User: What is the target?

Expert: A bacterial single-stranded DNA-binding protein from the Terrabacteria group, possibly just one domain of it.

User: I'm starting from a 66-residue minibinder.

Target: MLNKVILIGRLTRDPDYRSTPSNVSVCTFTLAVDRNFTNQQGEREADFIPIVTWRNLADTCHRYLSKGRLVAVSGRLQTRSYEGNDGQKRYVTEVVADEVRFLERSTTSTQGEGFPHNPAGSSPAPGFEPIDEEDDELPF

Binder: SHFSAREIKILQLRAIIAQIERAIRYAEEKMREAAGRDPEELRALISIKEFLLELLRRYERELAAQ

Structure prediction before any mutation:
Amino acid sequence: MLNKVILIGRLTRDPDYRSTPSNVSVCTFTLAVDRNFTNQQGEREADFIPIVTWRNLADTCHRYLSKGRLVAVSGRLQTRSYEGNDGQKRYVTEVVADEVRFLERSTTSTQGEGFPHNPAGSSPAPGFEPIDEEDDELPF
Amino acid sequence: SHFSAREIKILQLRAIIAQIERAIRYAEEKMREAAGRDPEELRALISIKEFLLELLRRYERELAAQ
């Protein structure tokens, strides 16, 4: 069986970040993904795809993503159900991301200071790439 | 029922690779549109294409190991 999703799109708003009662980070956002065709009015429509990220990836997405950012997502489709306010069972389809790629914002905001602000010590490249080949800590 | 587990895995990997290749072509088209017009978007698309190439190489290695 095969369940793989690869998307390129833009965030429709800032991500939503939460911590579960068991201290698991979750971060959600919606991607606008252009369709490869136009409607009868000649307009290119978009699909709005809910993205869920967990654990370290959630922390990274919350820290560095915002409305309008262009990203690539690799993950899988997952369905879940819940009871709506009217007591009816509702179904949601979402993409659980394994990896999210985006451009880290430029450090040009520090241009006026010269050499000394460049720390000699390594700092991890924050969130730009954890292309986590083995993000097996996802809660599925 | 004539497909072995190995053959099913090969079909799955080939389908994923084809999807990644289509995503790369989309990114390249958008890079051409951004070139000379939107340097920040071009840099983002280059980073996205690099990710897709890394992903492609990962699945190609898995396919070759079958």
């Amino acid at each position: 069986m095969l369940n793989k999703v690869i998307l390129i799109g833009r965030l429709t708003r800032d991500p939503d970040y939460r911590s579960t009662p068991s201290n698991v980070s979750v971060c959600t956002f919606t991607l606008a993904v252009d369709r490869n065709f136009t409607n009868q009015q000649g307009e290119r429509e978009a699909d709005f795809i809910p993205i869920v990220t967990w654990r370290n990836l959630a922390d990274t997405c919350h820290r560095y993503l915002s409305k309008g950012r262009l990203v690539a997502v690799s993950g899988r489709l997952q369905t879940r159900s819940y009871e709506g306010n009217d007591g009816q069972k509702r179904y949601v389809t979402e993409v659980v991301a394994d990896e999210v790629r985006f451009l880290e914002r430029s450090t040009t905001s520090t241009q006026g200071e010269g050499f000394p602000h460049n720390p000699a010590g390594s700092s991890p490249a924050p969130g730009f790439e954890p292309i986590d080949e083995e993000d097996d800590e996802l809660p599925f | 029922s004539h497909f072995s587990a190995r053959e099913i895995k090969i079909l799955q990997l080939r389908a994923i690779i084809a999807q990644i290749e289509r995503a790369i072509r989309y990114a390249e088209e958008k890079m051409r549109e951004a070139a000379g017009r939107d340097p920040e978007e071009l840099r983002a698309l280059i980073s996205i294409k690099e990710f897709l190439l890394e992903l492609l190489r990962r699945y190609e290695r898995e396919l070759a190991a079958q």

Where does it sit?

Expert: Its two helices lie across target strands bearing hydrophobic I6, I8, L70 and A72 and charged R10, D34, E99 and R101. Target loops add L2, K4 and L103. All structures and binding effects here are computed and would need experiments to confirm them. Each mutant is compared with the template, the best binder so far.

User: Would A23K with S47N tighten or loosen the grip on the target?

Expert: Tighten it, by prediction, so this becomes the template. On helix 1, A23 only grazes the target, whereas the longer K23 lies against target I6 and hydrogen-bonds to its backbone. On helix 2, N47 keeps serine's backbone hydrogen bond to target R101, adds bonds to R101 and the F102 backbone, and meets L103. The pose shifts, letting binder Q19 bond to the target's K4 and I6 backbone, and Y26 to target D34. Either swap could be responsible.

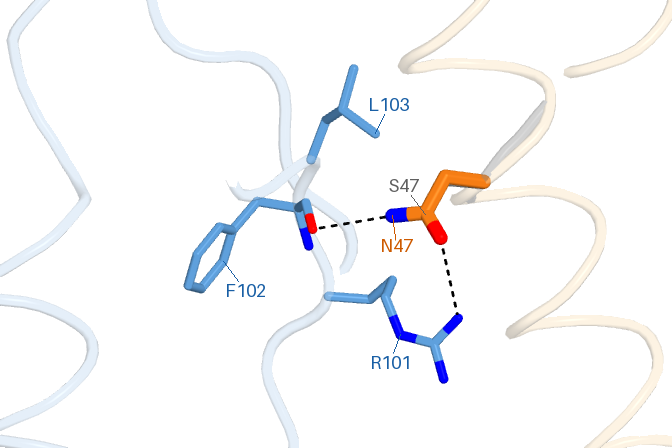
S47N beside target R101, F102 and L103, with the old side chain gray, the new one orange and target residues blue. Throughout, dashed lines are the polar contacts of just the one model drawn; some don't hold up in repeat predictions, and the text doesn't count them.

User: Real talk, is R6S, K9R and E54R bad news for binding?

Expert: Yes, predicted binding suffers. Binder positions 6 and 9 make no lasting contact before or after. On helix 2, E54 forms a salt bridge with target R101, and R54 puts a positive charge there instead. That repulsion may contribute, though the pose also moves.

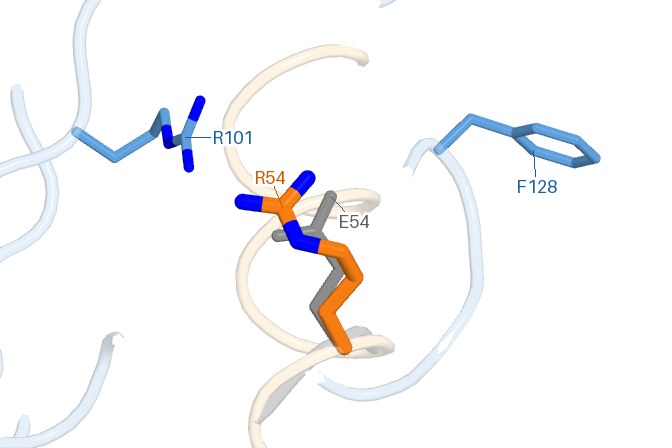
E54R with target R101 and F128.

User: Give me a call on N47W, F51Y and L55N: keep, cut, or indifferent?

Expert: Cut; predicted binding worsens sharply, with no reliable placement on the target. Tryptophan replaces N47's hydrogen-bonding amide, tyrosine adds a hydroxyl where F51 rests against target A72, E99 and R101, and peripheral L55 turns polar. Crowding on helix 2 is only a guess.

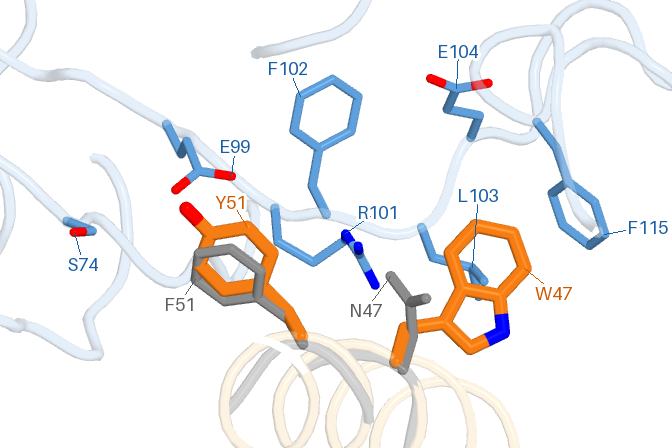
N47W and F51Y near target E99, R101 and L103.

User: Is E40D, R43T, E54R and L55F something I'd regret ordering, binding-wise?

Expert: Probably; modelled binding gets much worse and the pose is uncertain. The swaps shorten E40, which pairs with target R105, and reverse the charge facing target R101. R43 and L55 only skim the target. Disturbing both salt bridges may matter, but no swap is isolated.

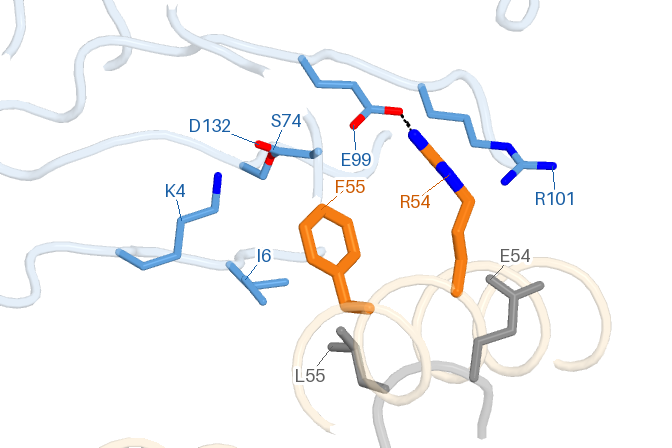
L55F and E54R near target I6, E99 and R101.

User: Would R37K with E54R tighten or loosen the grip?

Expert: Loosen it, the predictions say. Binder position 37 is in a loop and holds no contact with either residue. R54 again trades the salt bridge to target R101 for like charges side by side, making it the likelier cause here.

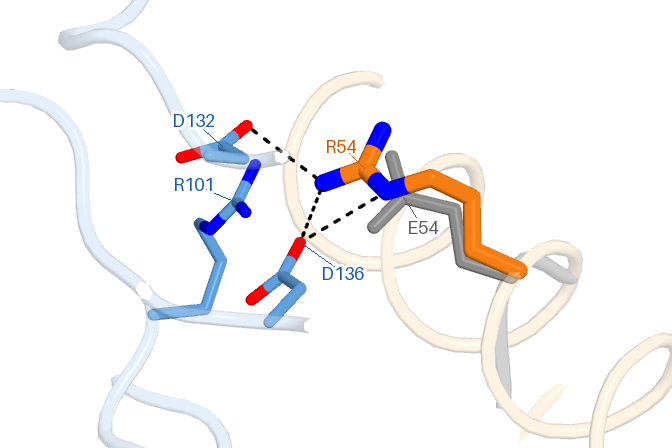
E54R with target R101, D132 and D136.

User: Is Q19W, R43G, N47L and F51N bad news?

Expert: Yes, predicted binding suffers badly, and no dependable pose emerges. Q19 loses the amide that bonds to the target's K4 and I6 backbone, N47 loses its own, and F51 gives up its ring against target A72. Glycine may also weaken helix 2. Any of these could contribute.

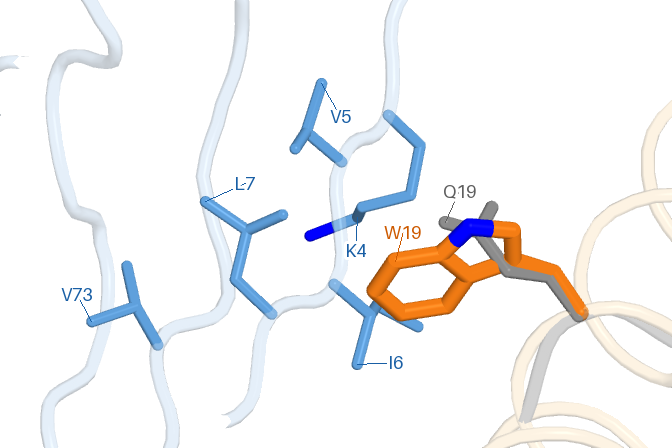
Q19W near target K4, V5 and I6.

User: Your call on Q19F, I20T and A44L?

Expert: Cut; computed binding falls steeply, leaving the placement unclear. Phenylalanine cannot make Q19's side-chain hydrogen bonds, threonine offers target I6 less hydrophobic surface than I20, and leucine adds bulk near target L70 and L103. Helix 1 plausibly loses its hold on the strand.

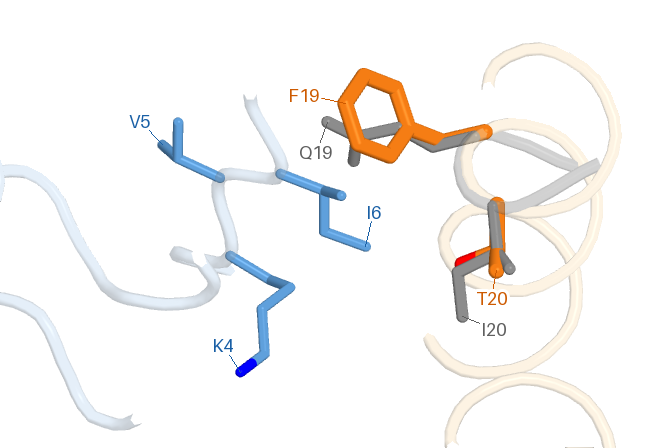
Q19F and I20T beside target K4, V5 and I6.

User: Would I regret ordering Y26W, F51M and L52Y?

Expert: Probably; predicted binding is far weaker, without a trustworthy pose. Y26 loses the hydroxyl suited to target D34, F51's flat ring becomes a flexible chain, and L52 grows beside target I6 and I8. The hydrophobic surfaces may no longer match.

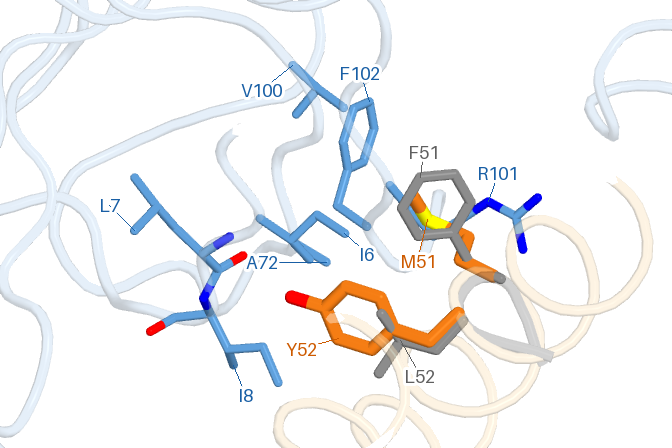
F51M and L52Y near target I6, I8, A72 and R101.

User: Do E41W and E50W tighten or loosen things?

Expert: They loosen the modelled grip greatly, and the binder finds no convincing position. E41 forms a salt bridge with target R10, while E50 brushes target R101. Bulky neutral rings likely suit these positive surroundings less well than acids.

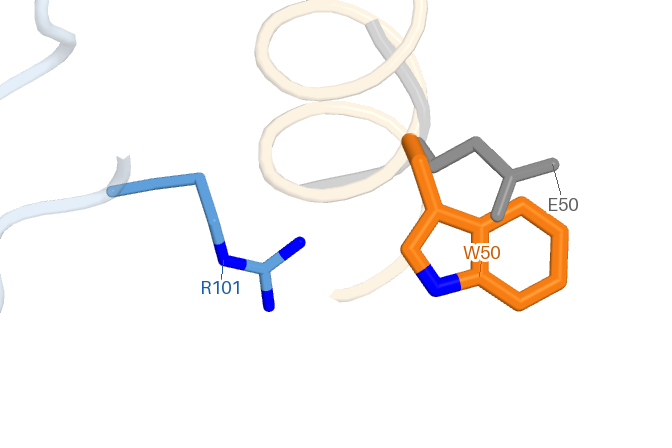
E50W beside target R101.

User: Real talk, is S1G, I8R, R43E and E54R bad news?

Expert: No, good news: predicted binding rises, and the template takes all four. R43 only skims target L103, whereas E43 rests against it and forms a salt bridge with target R105. Binder G1 makes no contact, binder R8 just reaches target M1, and Q19 gains contact with target V5. R54 still faces target R101, so the new bridge may outweigh that repulsion, though no mutant tests it alone.

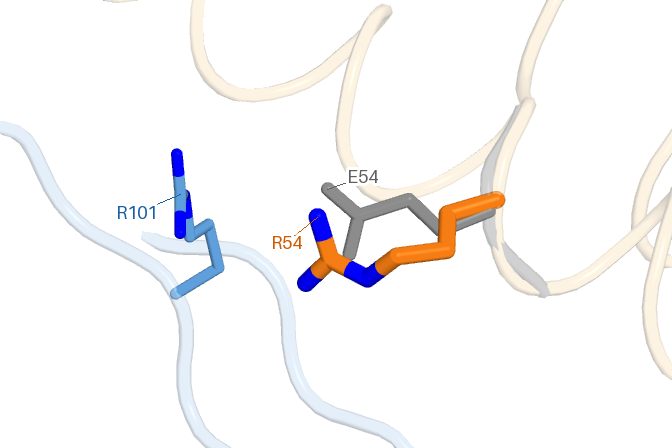
E54R beside target R101.

User: Keep, cut, or indifferent on I16Y, N47Q and F51W?

Expert: Cut; predicted binding worsens greatly. Y16 meets target L2 and K4 just as isoleucine does. Q47 bonds to the target's E104 backbone instead of R101, and W51 spreads onto target S74. The pose shifts and binder R58 loses its salt bridge with target E99, suggesting that the larger residues displace helix 2.

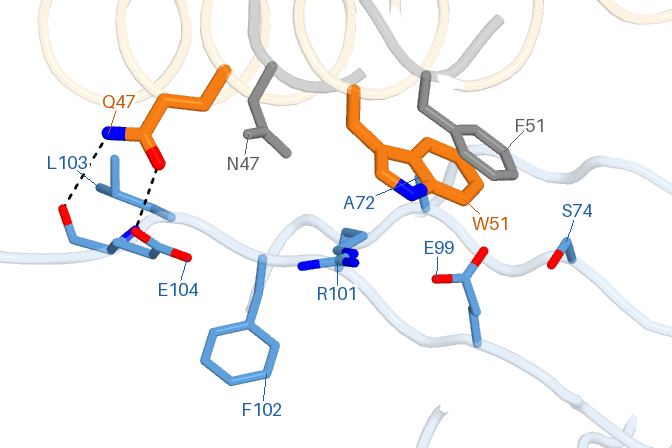
F51W and N47Q near target A72, S74, E99, R101 and E104.

User: Would I regret K23R with F51I?

Expert: Probably; expected binding drops a long way, and the pose is unresolved. Arginine keeps K23's charge but brings a broader tip to the target's I6 backbone. Branched isoleucine replaces F51's ring over target A72. Shape seems to matter at one or both positions.

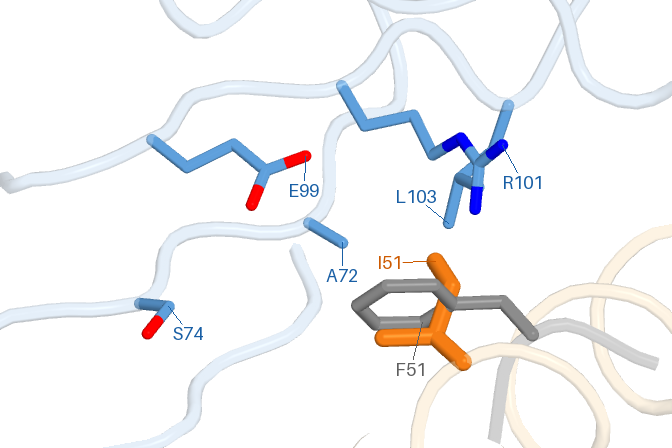
F51I near target A72, E99 and R101.

User: Would E21R, E29D and N47S tighten or loosen the grip?

Expert: Neither, likely; predicted binding is about level, so the template stays. Binder position 21 makes no contact, and the shorter D29 loses E29's salt bridge with target R44. S47 still hydrogen-bonds to target R101 but no longer nestles against it or L103. Those lost contacts appear dispensable here.

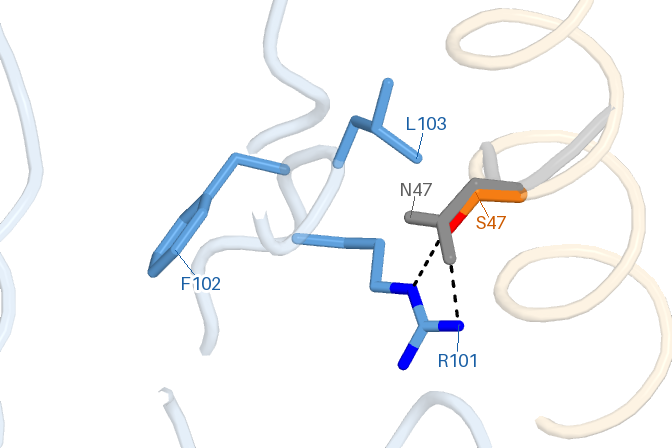
N47S beside target R101, F102 and L103.

User: Is K23F, E43D, L45A and R58V bad news?

Expert: Yes, computed binding suffers heavily, with no credible pose. The mutant removes K23's hydrogen-bonding tip, shortens the acid paired with target R105, trims L45 where it covers target L70, and removes the charge paired with target E99. The blame can't be divided.

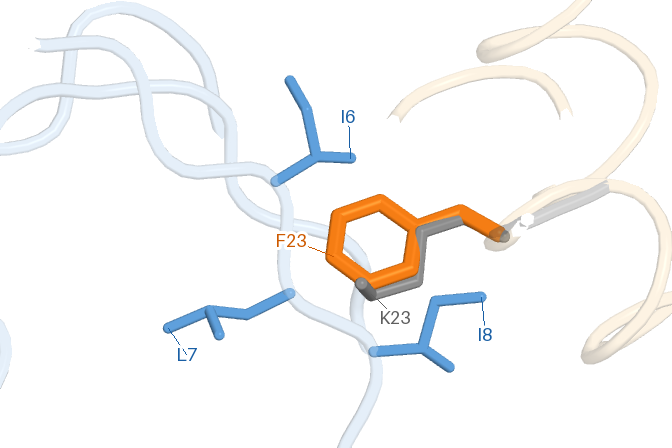
K23F beside target I6, L7 and I8.

User: Give me a call on Y26F with Y59D.

Expert: Cut; predicted binding is much worse and the placement doubtful. Phenylalanine keeps the ring that meets target I8 but lacks the hydroxyl that bonds to target D34. Y59 only brushes target K4, though aspartate there might unsettle helix 2. Either could explain it.

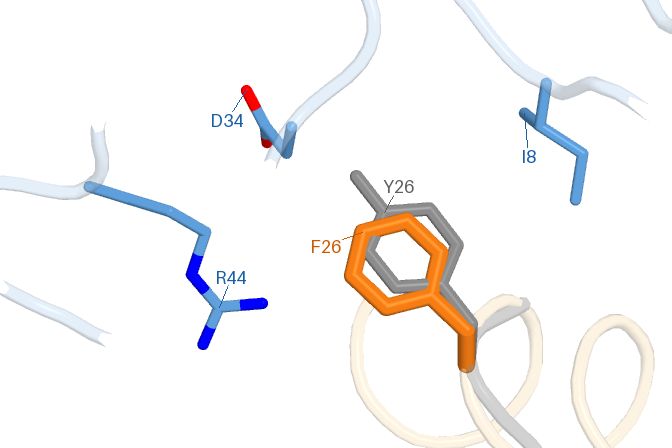
Y26F near target I8, D34 and R44.

User: Is K23L, E29D and L55M an order I'd regret?

Expert: Probably; modelled binding gets far worse. L23 still meets target I6 and I8 and adds F37, while M55 settles against target I6. But K23's backbone bond disappears, as do Q19's bonds to the target's K4 and I6 backbone and its contact with V5. D29 loses the bridge to target R44, which was tolerated earlier. Extra hydrophobic contact apparently cannot replace those hydrogen bonds.

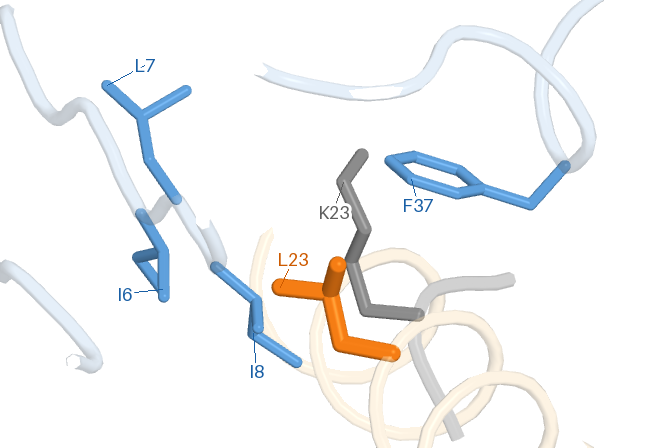
K23L with target I6, I8 and F37.

User: Tighter or looser with E40Y, E41W, N47I and R58Y?

Expert: Much looser, by prediction, with no settled pose. Aromatic rings replace E41 and R58, which pair with target R10 and E99, and E40, which grazes target R105. Isoleucine removes N47's amide beside target R101. The lost salt bridges are plausible causes.

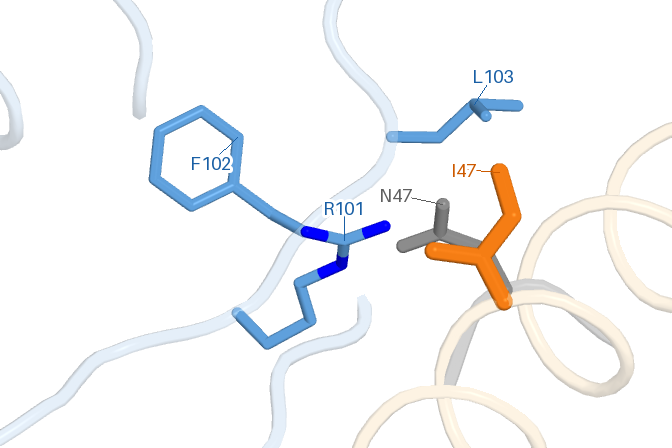
N47I beside target R101, F102 and L103.

User: Real talk, is F3P, M31I and N47V bad news?

Expert: No, good news: predicted binding rises, and this becomes the template. Binder positions 3, in a loop, and 31, on helix 1, make no lasting contact before or after. V47 stays against target R101 but gives up N47's hydrogen bond and its L103 contact. The contacts don't explain the gain, which might come from the binder's own structure.

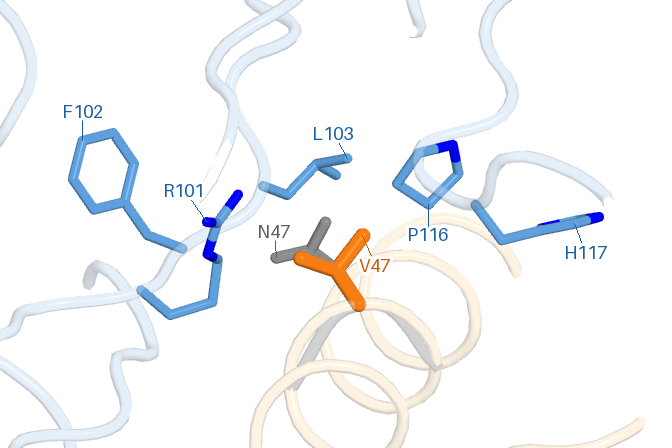
N47V near target R101, F102 and L103.

User: Which design comes out best overall?

Expert: That one, carrying S1G, F3P, I8R, A23K, M31I, R43E, S47V and E54R relative to the start. Its predicted binding is far better, with a confidently modelled interface.

Best binder: GHPSARERKILQLRAIIAQIERKIRYAEEKIREAAGRDPEELEALIVIKEFLLRLLRRYERELAAQ

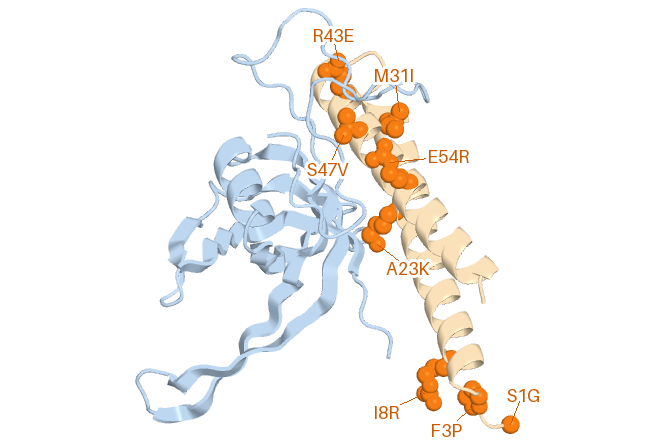
The final complex, with the target pale blue, the binder pale orange and side chains that differ from the start as orange spheres.

User: So what does this target want from a binder?

Expert: The predictions favor a hydrophobic center with well-placed polar groups around it, although combined swaps leave individual roles uncertain.

On helix 1, they favor Q19 and K23 hydrogen-bonding to the target backbone at K4 and I6, with aliphatic I16 and I20 alongside. Binder Y26 offers a ring to target I8 and a hydroxyl to D34.

On helix 2, binder L45, I48 and F51 cover target L70, V71 and A72, and every mutant replacing F51 fares far worse in the models. At the edges, the predictions favor acidic E41 facing target R10, basic R58 facing E99, and probably glutamate at 43 near L103 and R105. Binder position 47 accepts compact serine, asparagine or valine. R54 survives beside target R101, but nothing shows that it helps.

They argue against hydrophobic replacements for binder Q19 and K23, against bulky rings in place of the acid at 41 or the base at 58, and against large residues at 47.